The site on this target, the putative copper-resistance lipoprotein NlpE from Flavobacteriaceae, posed a problem of mixed chemistry. Its strands and loops set small hydroxyl-bearing side chains among aromatic rings and charges of both signs. A binder covering such a surface has to fit it closely while compensating the polar groups for the water they lose.

Target sequence: MNLKLTSIGLLSAALLAVGCNEKPKKEETTTSTEEKMVDTHTSENSLDWNGTYKGILPCADCEGIETSLLLNLDKTYIVTTTYLGKEEEPSEKSGSFTWNAKGNQITLDGDKNQQYAVGENTLTKLDNQGAKIEGALANKYVLNKEQIISDEALTGKKWRLVKLMGQPVSEIGKATSEPFIQFFAEENRVSGNAGCNSFTGSYTLKEGNRFETSKLASTMKACLDMKVESQFMGILEKADTYTIKDGVLSITKARMAPLAVFELAK

Starting nanobody (VHH) sequence: EVKLVESGGGLVQPGGSLRLSCAASGFTFTIDFMGWYRQTPGKQRDLVADIFSDGNPNYGDSVKGRFTISRDNTKNTVYLQMNSLKPEDTAVYYCAALVSGGGGYIYWGQGTQVTVSS

Folding the sequences together gives this model.
């Protein structure tokens, strides 16, 4: 009698200790040692998860959902979605997100349909149970972090325009002002003068010496000769690649001959 | 919100001088160019002068040598000193700010009247 009752009571406590004691696998301090604090490396504490993630998510009744999801360090988010193949404008939503207990998944606004696993430069959309979406389209549920690239050879310098489409600027027309372009690391700003008017906008660099400018705002002055400005601004809209060698900046489209050539100014 | 506020317009005799000021407020990003445009009834706005954040100015031909643009980046303020004024300088003068702000934008002030007349 004594043996069974006592054993059952004590074993129950031991079983509870085994079953519910997340023995530190999960950052419990576990025994009395210093293993407590340790090396619980989670997505939340170990990854550079702050940033913008982009991809096209599967859509049952459209060609895809173009998605841009920004995660801020203050645990707010902004998501922009566009249903491809429909005549709909992009929609934007913002709010807050929370981490799960393991620190490897996030949920937007507590919405079980908006859960993501946080990986190295990725967000993987999950089902409403927080599980990986399986099947033939499983690899399509990944948003990739947009990389911010900078180049000190390009920025902080004034680039004086010397050629357009292989011709010296002086042979194209008479610019009223010296044409130039300048790229700034701060705020990813680009500005300059196109030969008549000043301009400004933003730019993005990508791997492989690729670049892209925003639409540029320009002053509104009419000059007698607009040929240099018209060609230069048109080239800035088309060009997607740059190279710098020996104080010479060239911009091109793909692997074509340089569309514009600049020299470093003082 | 973002604002450009002009001041210093008015009536002046030919050969006189005026100084325009424009204060920019509410901008959270760099203003690349600040400048002045002018407009007469029935015509487009023309650039009078602009100035880059490094202080490099650019002038319209009809005002070069008579007008001086300057800029105080710590106050986000642009100035136009107008000397040797002529009747043909009569116009509404608009302040403008060119910013990159995620794309290129022009912001406009409300305008200030300058009248050069006997």
């Amino acid at each position: 009698m004594n043996l069974k009752l006592t054993s059952i009571g004590l074993l129950s406590a031991a079983l509870l200790a085994v079953g519910c004691n997340e023995k530190p696998k999960k950052e419990e301090t576990t025994t009395s040692t210093e293993e407590k604090m340790v090396d619980t490396h989670t997505s939340e504490n170990s990854l550079d998860w702050n940033g913008t993630y982009k991809g096209i998510l599967p859509c049952a009744d459209c060609e895809g959902i173009e998605t841009s999801l920004l995660l801020n360090l203050d645990k707010t988010y902004i998501v922009t979605t566009t249903y491809l193949g429909k005549e709909e404008e992009p929609s934007e939503k913002s709010g807050s997100f929370t981490w799960n207990a393991k620190g490897n998944q996030i949920t937007l606004d507590g919405d079980k349909n908006q859960q993501y696993a946080v990986g190295e430069n990725t967000l993987t959309k999950l089902d409403n149970q927080g599980a990986k979406i399986e099947g033939a389209l499983a690899n399509k549920y990944v948003l990739n972090k947009e990389q911010i690239i900078s180049d000190e050879a390009l920025t902080g310098k004034k680039w004086r325009l010397v050629k357009l489409m292989g011709q010296p600027v002086s042979e194209i027309g008479k610019a009223t002002s010296e044409p130039f372009i300048q790229f700034f690391a701060e705020e990813n700003r680009v500005s300059g003068n196109a030969g008549c008017n000043s301009f400004t906008g933003s730019y993005t660099l990508k791997e492989g010496n690729r670049f892209e400018t925003s639409k540029l705002a320009s002053t509104m002055k009419a000059c007698l000769d607009m040929k240099v400005e018209s060609q230069f601004m048109g080239i800035l809209e088309k060009a997607d690649t740059y190279t710098i060698k020996d104080g010479v900046l060239s911009i091109t489209k793909a692997r074509m001959a340089p569309l514009a050539v600049f020299e470093l100014a003082k | 919100e973002v604002k450009l506020v002009e001041s210093g317009g008015g009536l002046v005799q030919p050969g006189g001088s005026l100084r325009l000021s424009c204060a920019a407020s509410g901008f959270t990003f760099t203003i690349d160019f600040m400048g002045w445009y002018r407009q007469t009834p029935g015509k487009q706005r023309d650039l009078v002068a602009d100035i880059f954040s490094d202080g490099n100015p650019n002038y319209g031909d009809s005002v070069k040598g008579r007008f001086t643009i300057s800029r105080d980046n710590t106050k986000n303020t642009v100035y136009l000193q107008m000397n040797s004024l002529k009747p043909e300088d009569t116009a509404v003068y608009y302040c403008a700010a060119l910013v990159s702000g995620g794309g290129g934008y022009i912001y406009w002030g409300q305008g200030t009247q300058v009248t050069v007349s006997s």

Residues are numbered sequentially along each chain, not by an antibody scheme. All structures and binding effects described here were predicted by computation, and none was measured. Each round altered the working design, meaning the best one so far, and was compared with it.

## Round 1: Ser100Leu

Ser100Leu, in CDR3, lowered predicted affinity and was not kept. The binder's serine had rested against target Arg189 and Gly201, whereas the leucine variant could not be placed reliably. A branched hydrocarbon probably suited this polar spot poorly.

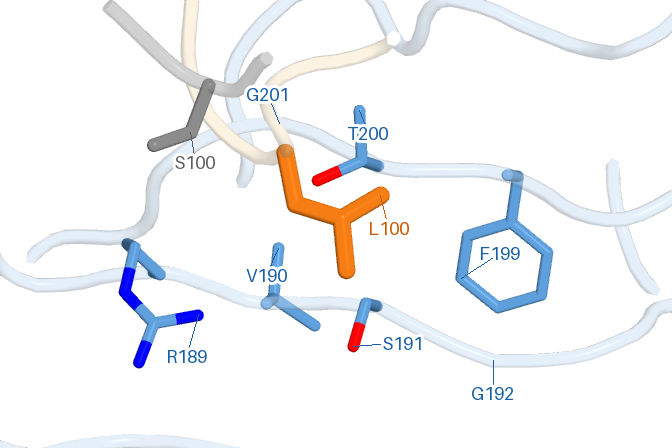
Ser100Leu near target Arg189, Thr200 and Gly201, with the old side chain gray, the new one orange and target residues blue. Throughout, dashed lines are the polar contacts of just the one model drawn; the text follows the consensus of the predictions, so the two can differ.

## Round 2: Asp32Tyr

With Asp32Tyr in CDR1, the modelled interaction got weaker, so aspartate stayed. It had formed a salt bridge with target Arg189, touched Ser191 and hydrogen-bonded to Thr200. No dependable model of the variant complex emerged, but a bulky, neutral ring could not have supplied the same charge pairing.

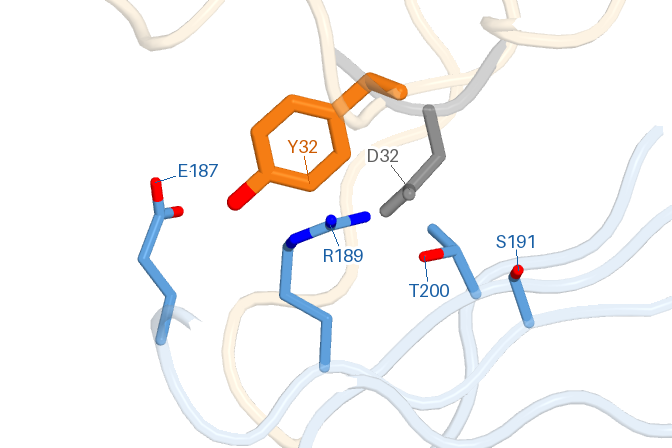
Asp32Tyr beside target Glu187, Arg189, Ser191 and Thr200.

## Round 3: Asn58Trp and Gly102Asn

The variant combining Asn58Trp in CDR2 with Gly102Asn in CDR3 scored far below the working design and was dropped. Binder Asn58 had only grazed the target around Ser177, Asn193 and Lys221, and binder Gly102 had brushed target Ser202. The variant's placement was uncertain. Crowding by tryptophan or loss of glycine's flexibility could have been responsible, but the two effects could not be separated.

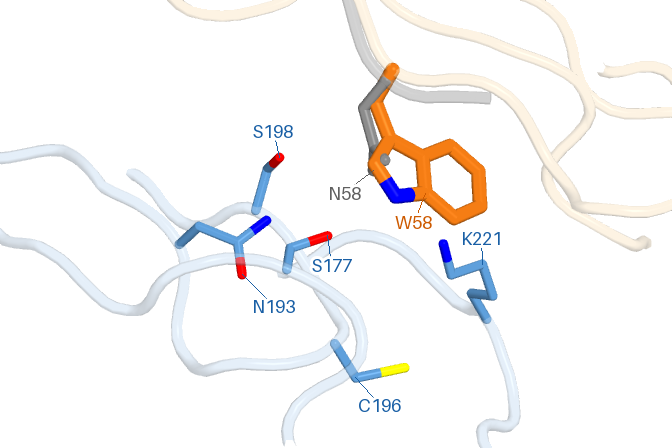
Asn58Trp among target Ser177, Asn193, Cys196, Ser198 and Lys221.

## Round 4: Gly101Arg

Gly101Arg, in CDR3, raised predicted affinity sharply and entered the working design. Glycine had made no lasting contact, while arginine reached target Thr80 and formed a salt bridge with Glu92. Binder Tyr105 and Tyr107 also settled against target Pro90 and Glu89, respectively. A long, positive side chain plausibly helped CDR3 engage this acidic stretch.

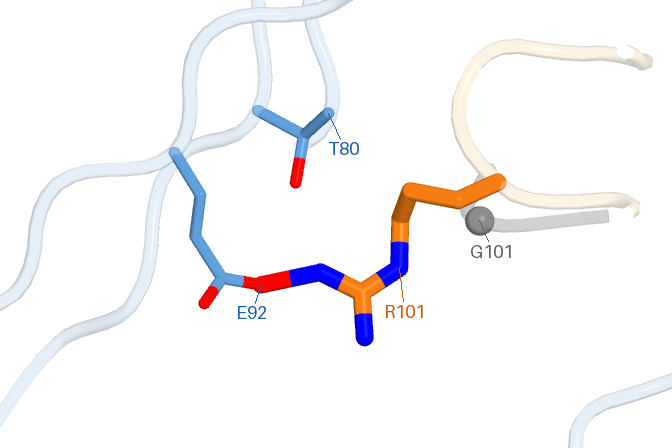
Gly101Arg with target Thr80 and Glu92.

## Round 5: Ser53Ile

After Ser53Ile in CDR2, the modelled interaction became much stronger, and the substitution was carried forward. Neither side chain touched the target consistently. Elsewhere, binder Phe52 gained contact with target Phe180, binder Asp32 moved its packing from target Thr200 to Arg189, and binder Tyr107 left target Glu89. These small rearrangements did not readily explain so large a gain.

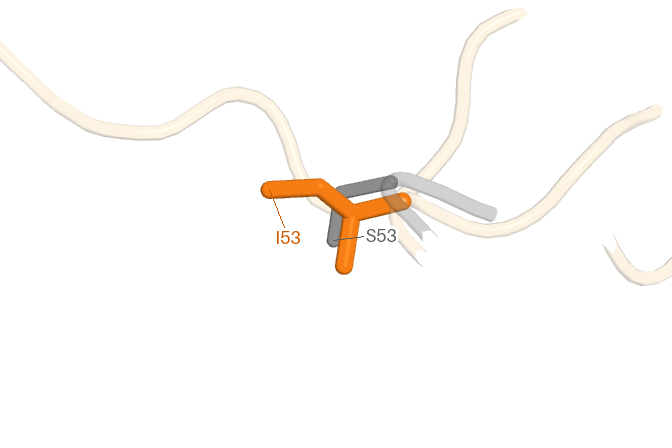
Ser53Ile, with no target residue near enough to be drawn.

## Round 6: Asn56Asp and Val99Thr

Asn56Asp in CDR2 and Val99Thr in CDR3 together improved the modelled interface, and both were kept. Where asparagine had only skimmed target Lys158, aspartate formed a salt bridge. Threonine replaced valine's glancing contact with a hydrogen bond from its own backbone to target Thr200.

The binder also shifted, bringing its Phe52 against target Lys158 and Gln182 and its Ile53 against target Phe184, while giving up some contacts with target Thr219, Met220 and Lys221. The new charge pair was a plausible contributor, but neither substitution was tested alone.

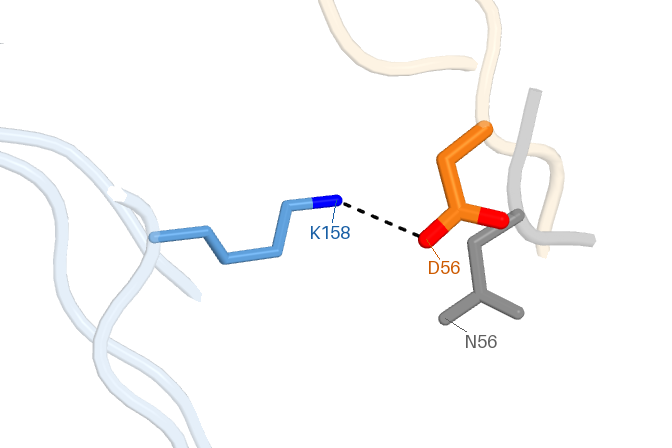
Asn56Asp next to target Lys158.

## Round 7: Tyr105Phe

Tyr105Phe, in CDR3, left predicted affinity about the same, and tyrosine was retained. Both rings lay against target Glu88, Glu89 and Pro90, but phenylalanine lacked the hydrogen bond to the backbone of Glu89. That bond apparently added little, perhaps because water could serve equally well.

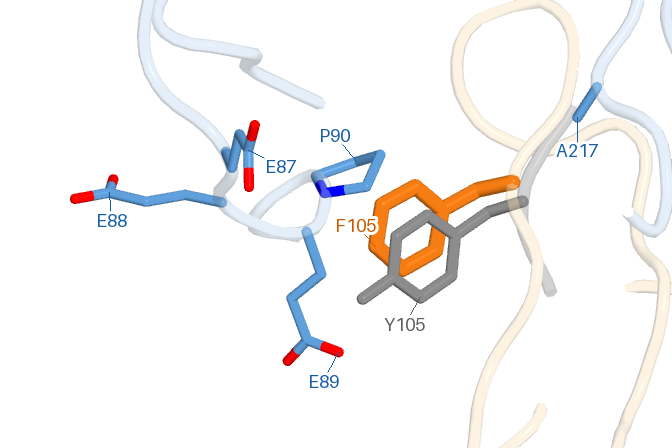
Tyr105Phe alongside target Glu88, Glu89 and Pro90.

## Round 8: Arg101Lys

The CDR3 variant Arg101Lys scored about level with the working design, which kept arginine. By this stage the arginine rested on target Pro90 and no longer showed its salt bridge to Glu92. Lysine touched both and restored the bridge, and binder Tyr107 gained a hydrogen bond to target Glu89. Either long, positive side chain seemed adequate, with no particular salt bridge required.

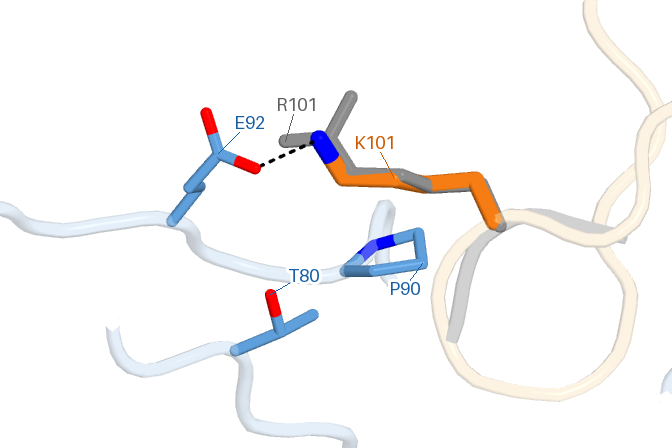
Arg101Lys near target Thr80, Pro90 and Glu92.

## Round 9: Asp54Arg

With Asp54Arg in CDR2, the modelled interface deteriorated badly, and the variant was set aside. Aspartate had formed a salt bridge with target Lys158; arginine lay against target Phe184 instead. Binder Phe52 lost contact with that lysine, binder Ile53 with that phenylalanine, and binder Thr99 lost its backbone hydrogen bond. Reversing the charge probably turned attraction into repulsion and unsettled the neighbouring packing.

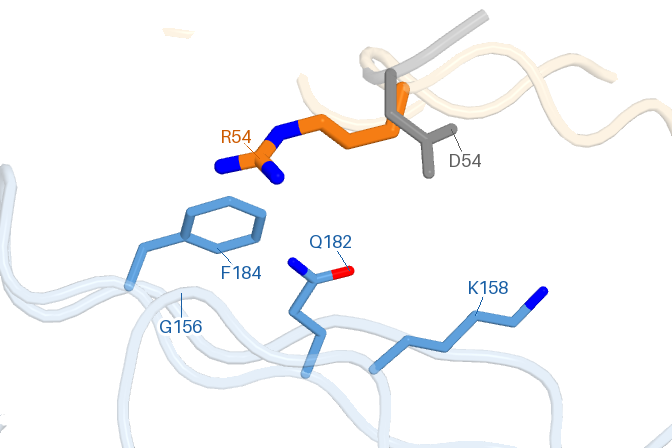
Asp54Arg with target Gly156, Lys158, Gln182 and Phe184.

## Round 10: Ile53Ser

Ile53Ser restored the starting residue in CDR2, and predicted affinity fell, so isoleucine remained. In the working design it now leaned on target Phe184, whereas serine found no stable partner. Lost hydrophobic contact was a reasonable explanation here, though an incomplete one, since isoleucine had been favored in round 5 before that contact appeared.

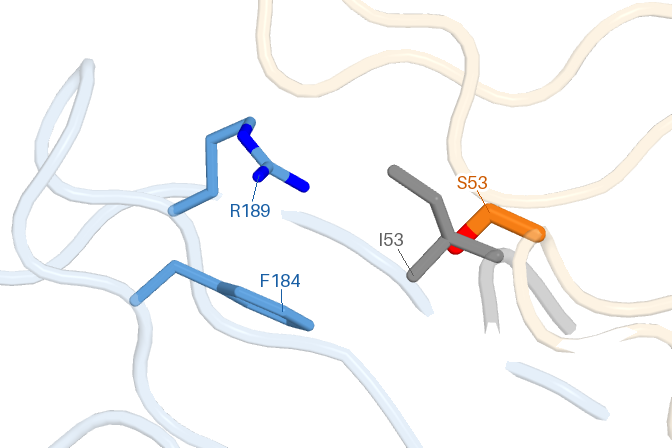
Ile53Ser near target Phe184 and Arg189.

## Round 11: Leu98Lys

Leu98Lys, in CDR3, made the modelled interaction much weaker and was discarded. Leucine had nestled against target Ser198, Phe199, Thr200 and Thr219, and the lysine variant had no trustworthy bound position. The likely cost was burying a charge on an uncharged patch with no acidic partner.

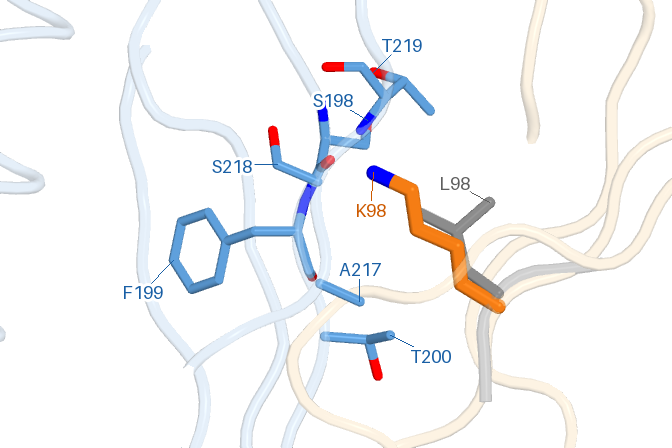
Leu98Lys among target Ser198, Phe199, Thr200 and Thr219.

## Round 12: Ser100Asn

Predicted affinity held roughly steady with Ser100Asn in CDR3, and serine stayed. Serine had hydrogen-bonded to target Thr200 and the backbone of Gly201. Asparagine bonded instead to target Ser202 and the backbone of Glu187, still touching Arg189 and Gly201. Taken with the leucine of round 1, this suggested that polarity mattered more than the exact partners.

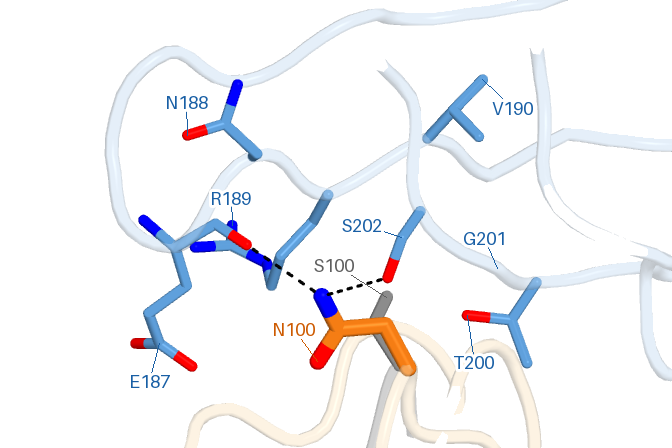
Ser100Asn beside target Glu187, Arg189, Thr200, Gly201 and Ser202.

## Round 13: Gly104Ser

Gly104Ser, in CDR3, scored about even with the working design and was not adopted. Glycine had made only faint contact with target Thr200, Gly201 and Ala217, and serine made none that persisted. The binder shifted, gaining hydrogen bonds to target Lys221 and packing against Ala217, but losing some contacts with target Arg189, Thr200 and Thr219. These exchanges may have cancelled out.

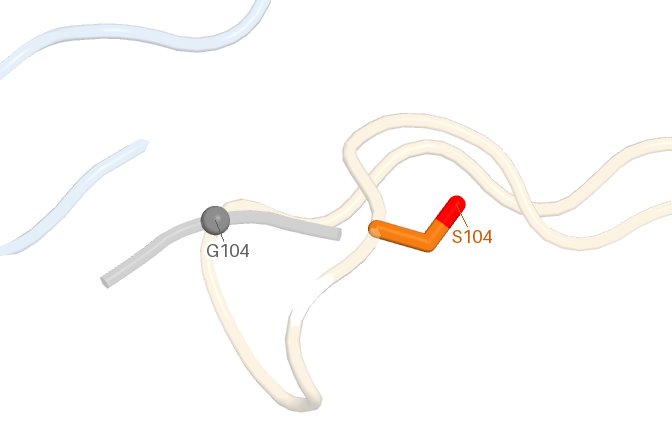
Gly104Ser, with no target residue close enough to appear.

## Round 14: Phe52Ile

Predicted affinity was lower with Phe52Ile in CDR2, so the ring was retained. Phenylalanine had spanned target Lys158, Phe180, Gln182, Phe184 and Ser191, of which isoleucine reached only Phe180. Binder Asp54 and Asp56 also lost their salt bridges to target Lys158. The broad ring seemed both to cover the surface and to support the charge pairs beside it.

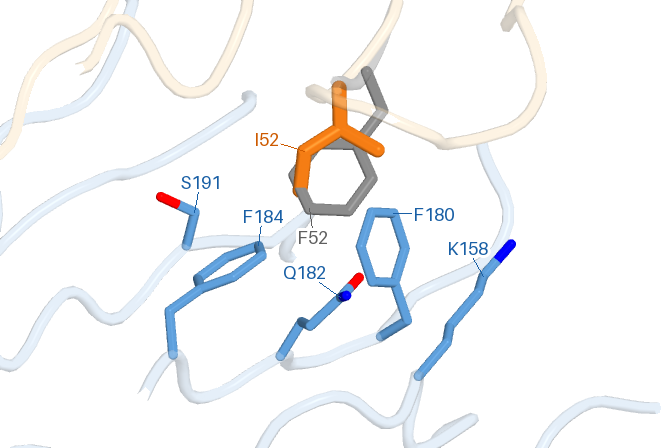
Phe52Ile facing target Lys158, Phe180, Gln182, Phe184 and Ser191.

## Round 15: Tyr105Glu

Tyr105Glu, in CDR3, left the strength of the modelled interaction essentially unchanged, and tyrosine again stayed. Glutamate gave up the ring's contacts with target Glu88, Glu89 and Pro90 and lay just within reach of Thr200 and Ala217. Those ring contacts apparently contributed little, and the new charge may have escaped repulsion by lying away from the acidic loop.

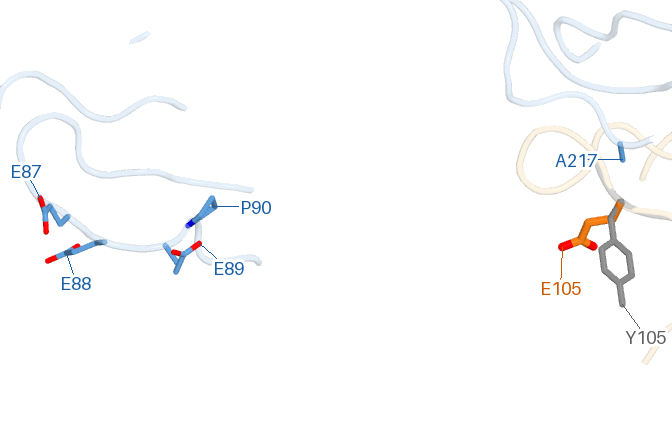
Tyr105Glu with target Glu88, Glu89, Pro90 and Ala217.

## Round 16: Asp32His

Asp32His, in CDR1, caused a steep fall in predicted affinity and was rejected. Aspartate had held a salt bridge to target Arg189 and a hydrogen bond to Ser191; the histidine variant could not be positioned with any certainty. As with tyrosine, a larger ring lacking negative charge appeared a poor partner for the target's arginine.

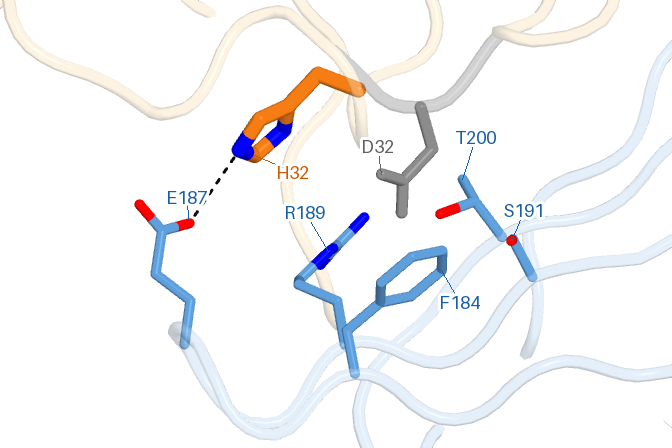
Asp32His near target Phe184, Arg189, Ser191 and Thr200.

## Round 17: Phe52Ser

The CDR2 variant Phe52Ser scored far below the working design and was not kept. Serine maintained none of the ring's contacts, including those with target Phe180 and Phe184. Binder Ile53 also came away from target Phe184, and binder Asp32 traded its hydrogen bond to target Ser191 for one to Thr200. The order of phenylalanine, then isoleucine, then serine suggested that this position rewarded a large nonpolar surface.

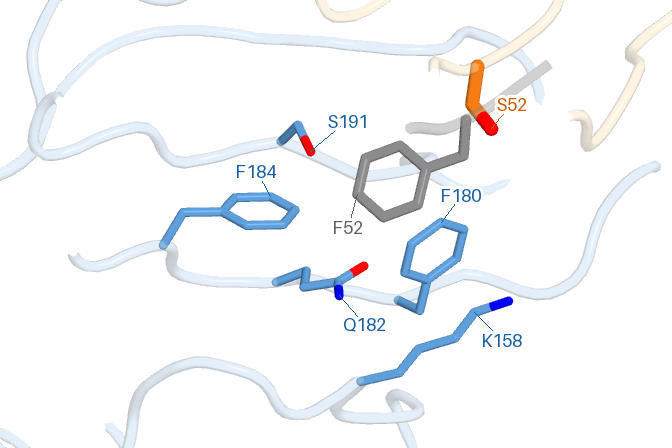
Phe52Ser facing target Lys158, Phe180, Gln182, Phe184 and Ser191.

## The final design

The best design overall was the one reached in round 6, carrying Ser53Ile, Asn56Asp, Val99Thr and Gly101Arg. Its predicted affinity was far higher than that of the start, and its interface was modelled with confidence.

Final sequence: EVKLVESGGGLVQPGGSLRLSCAASGFTFTIDFMGWYRQTPGKQRDLVADIFIDGDPNYGDSVKGRFTISRDNTKNTVYLQMNSLKPEDTAVYYCAALTSRGGGYIYWGQGTQVTVSS

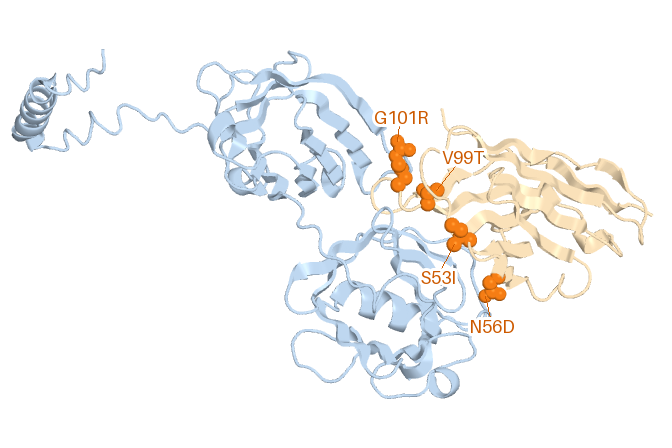
The whole final complex, with the target pale blue, the binder pale orange and the side chains that differ from the start as orange spheres.

## What this target wants from a binder

The predictions favored hydrophobic packing flanked by matched charges. On the binder, that meant an aromatic ring at position 52 over target Phe180 and Phe184, isoleucine rather than serine at 53, and a nonpolar side chain such as leucine at 98 against target Phe199 and its neighbours. Aspartate was favored at binder position 32, facing target Arg189, and at 54, facing target Lys158. Binder Asp56 paired with the same lysine, although its benefit was seen only together with Thr99. In CDR3, the models preferred arginine or lysine at 101, near the target's acidic stretch, and a small hydrogen-bonding side chain at 100.

The predictions argued against rings at binder position 32, smaller side chains at 52, positive charge at 54 or 98, leucine at 100, and the combination of Trp58 with Asn102. Binder positions 104 and 105 tolerated the substitutions tried, even when visible contacts disappeared, so they appeared to offer the most freedom.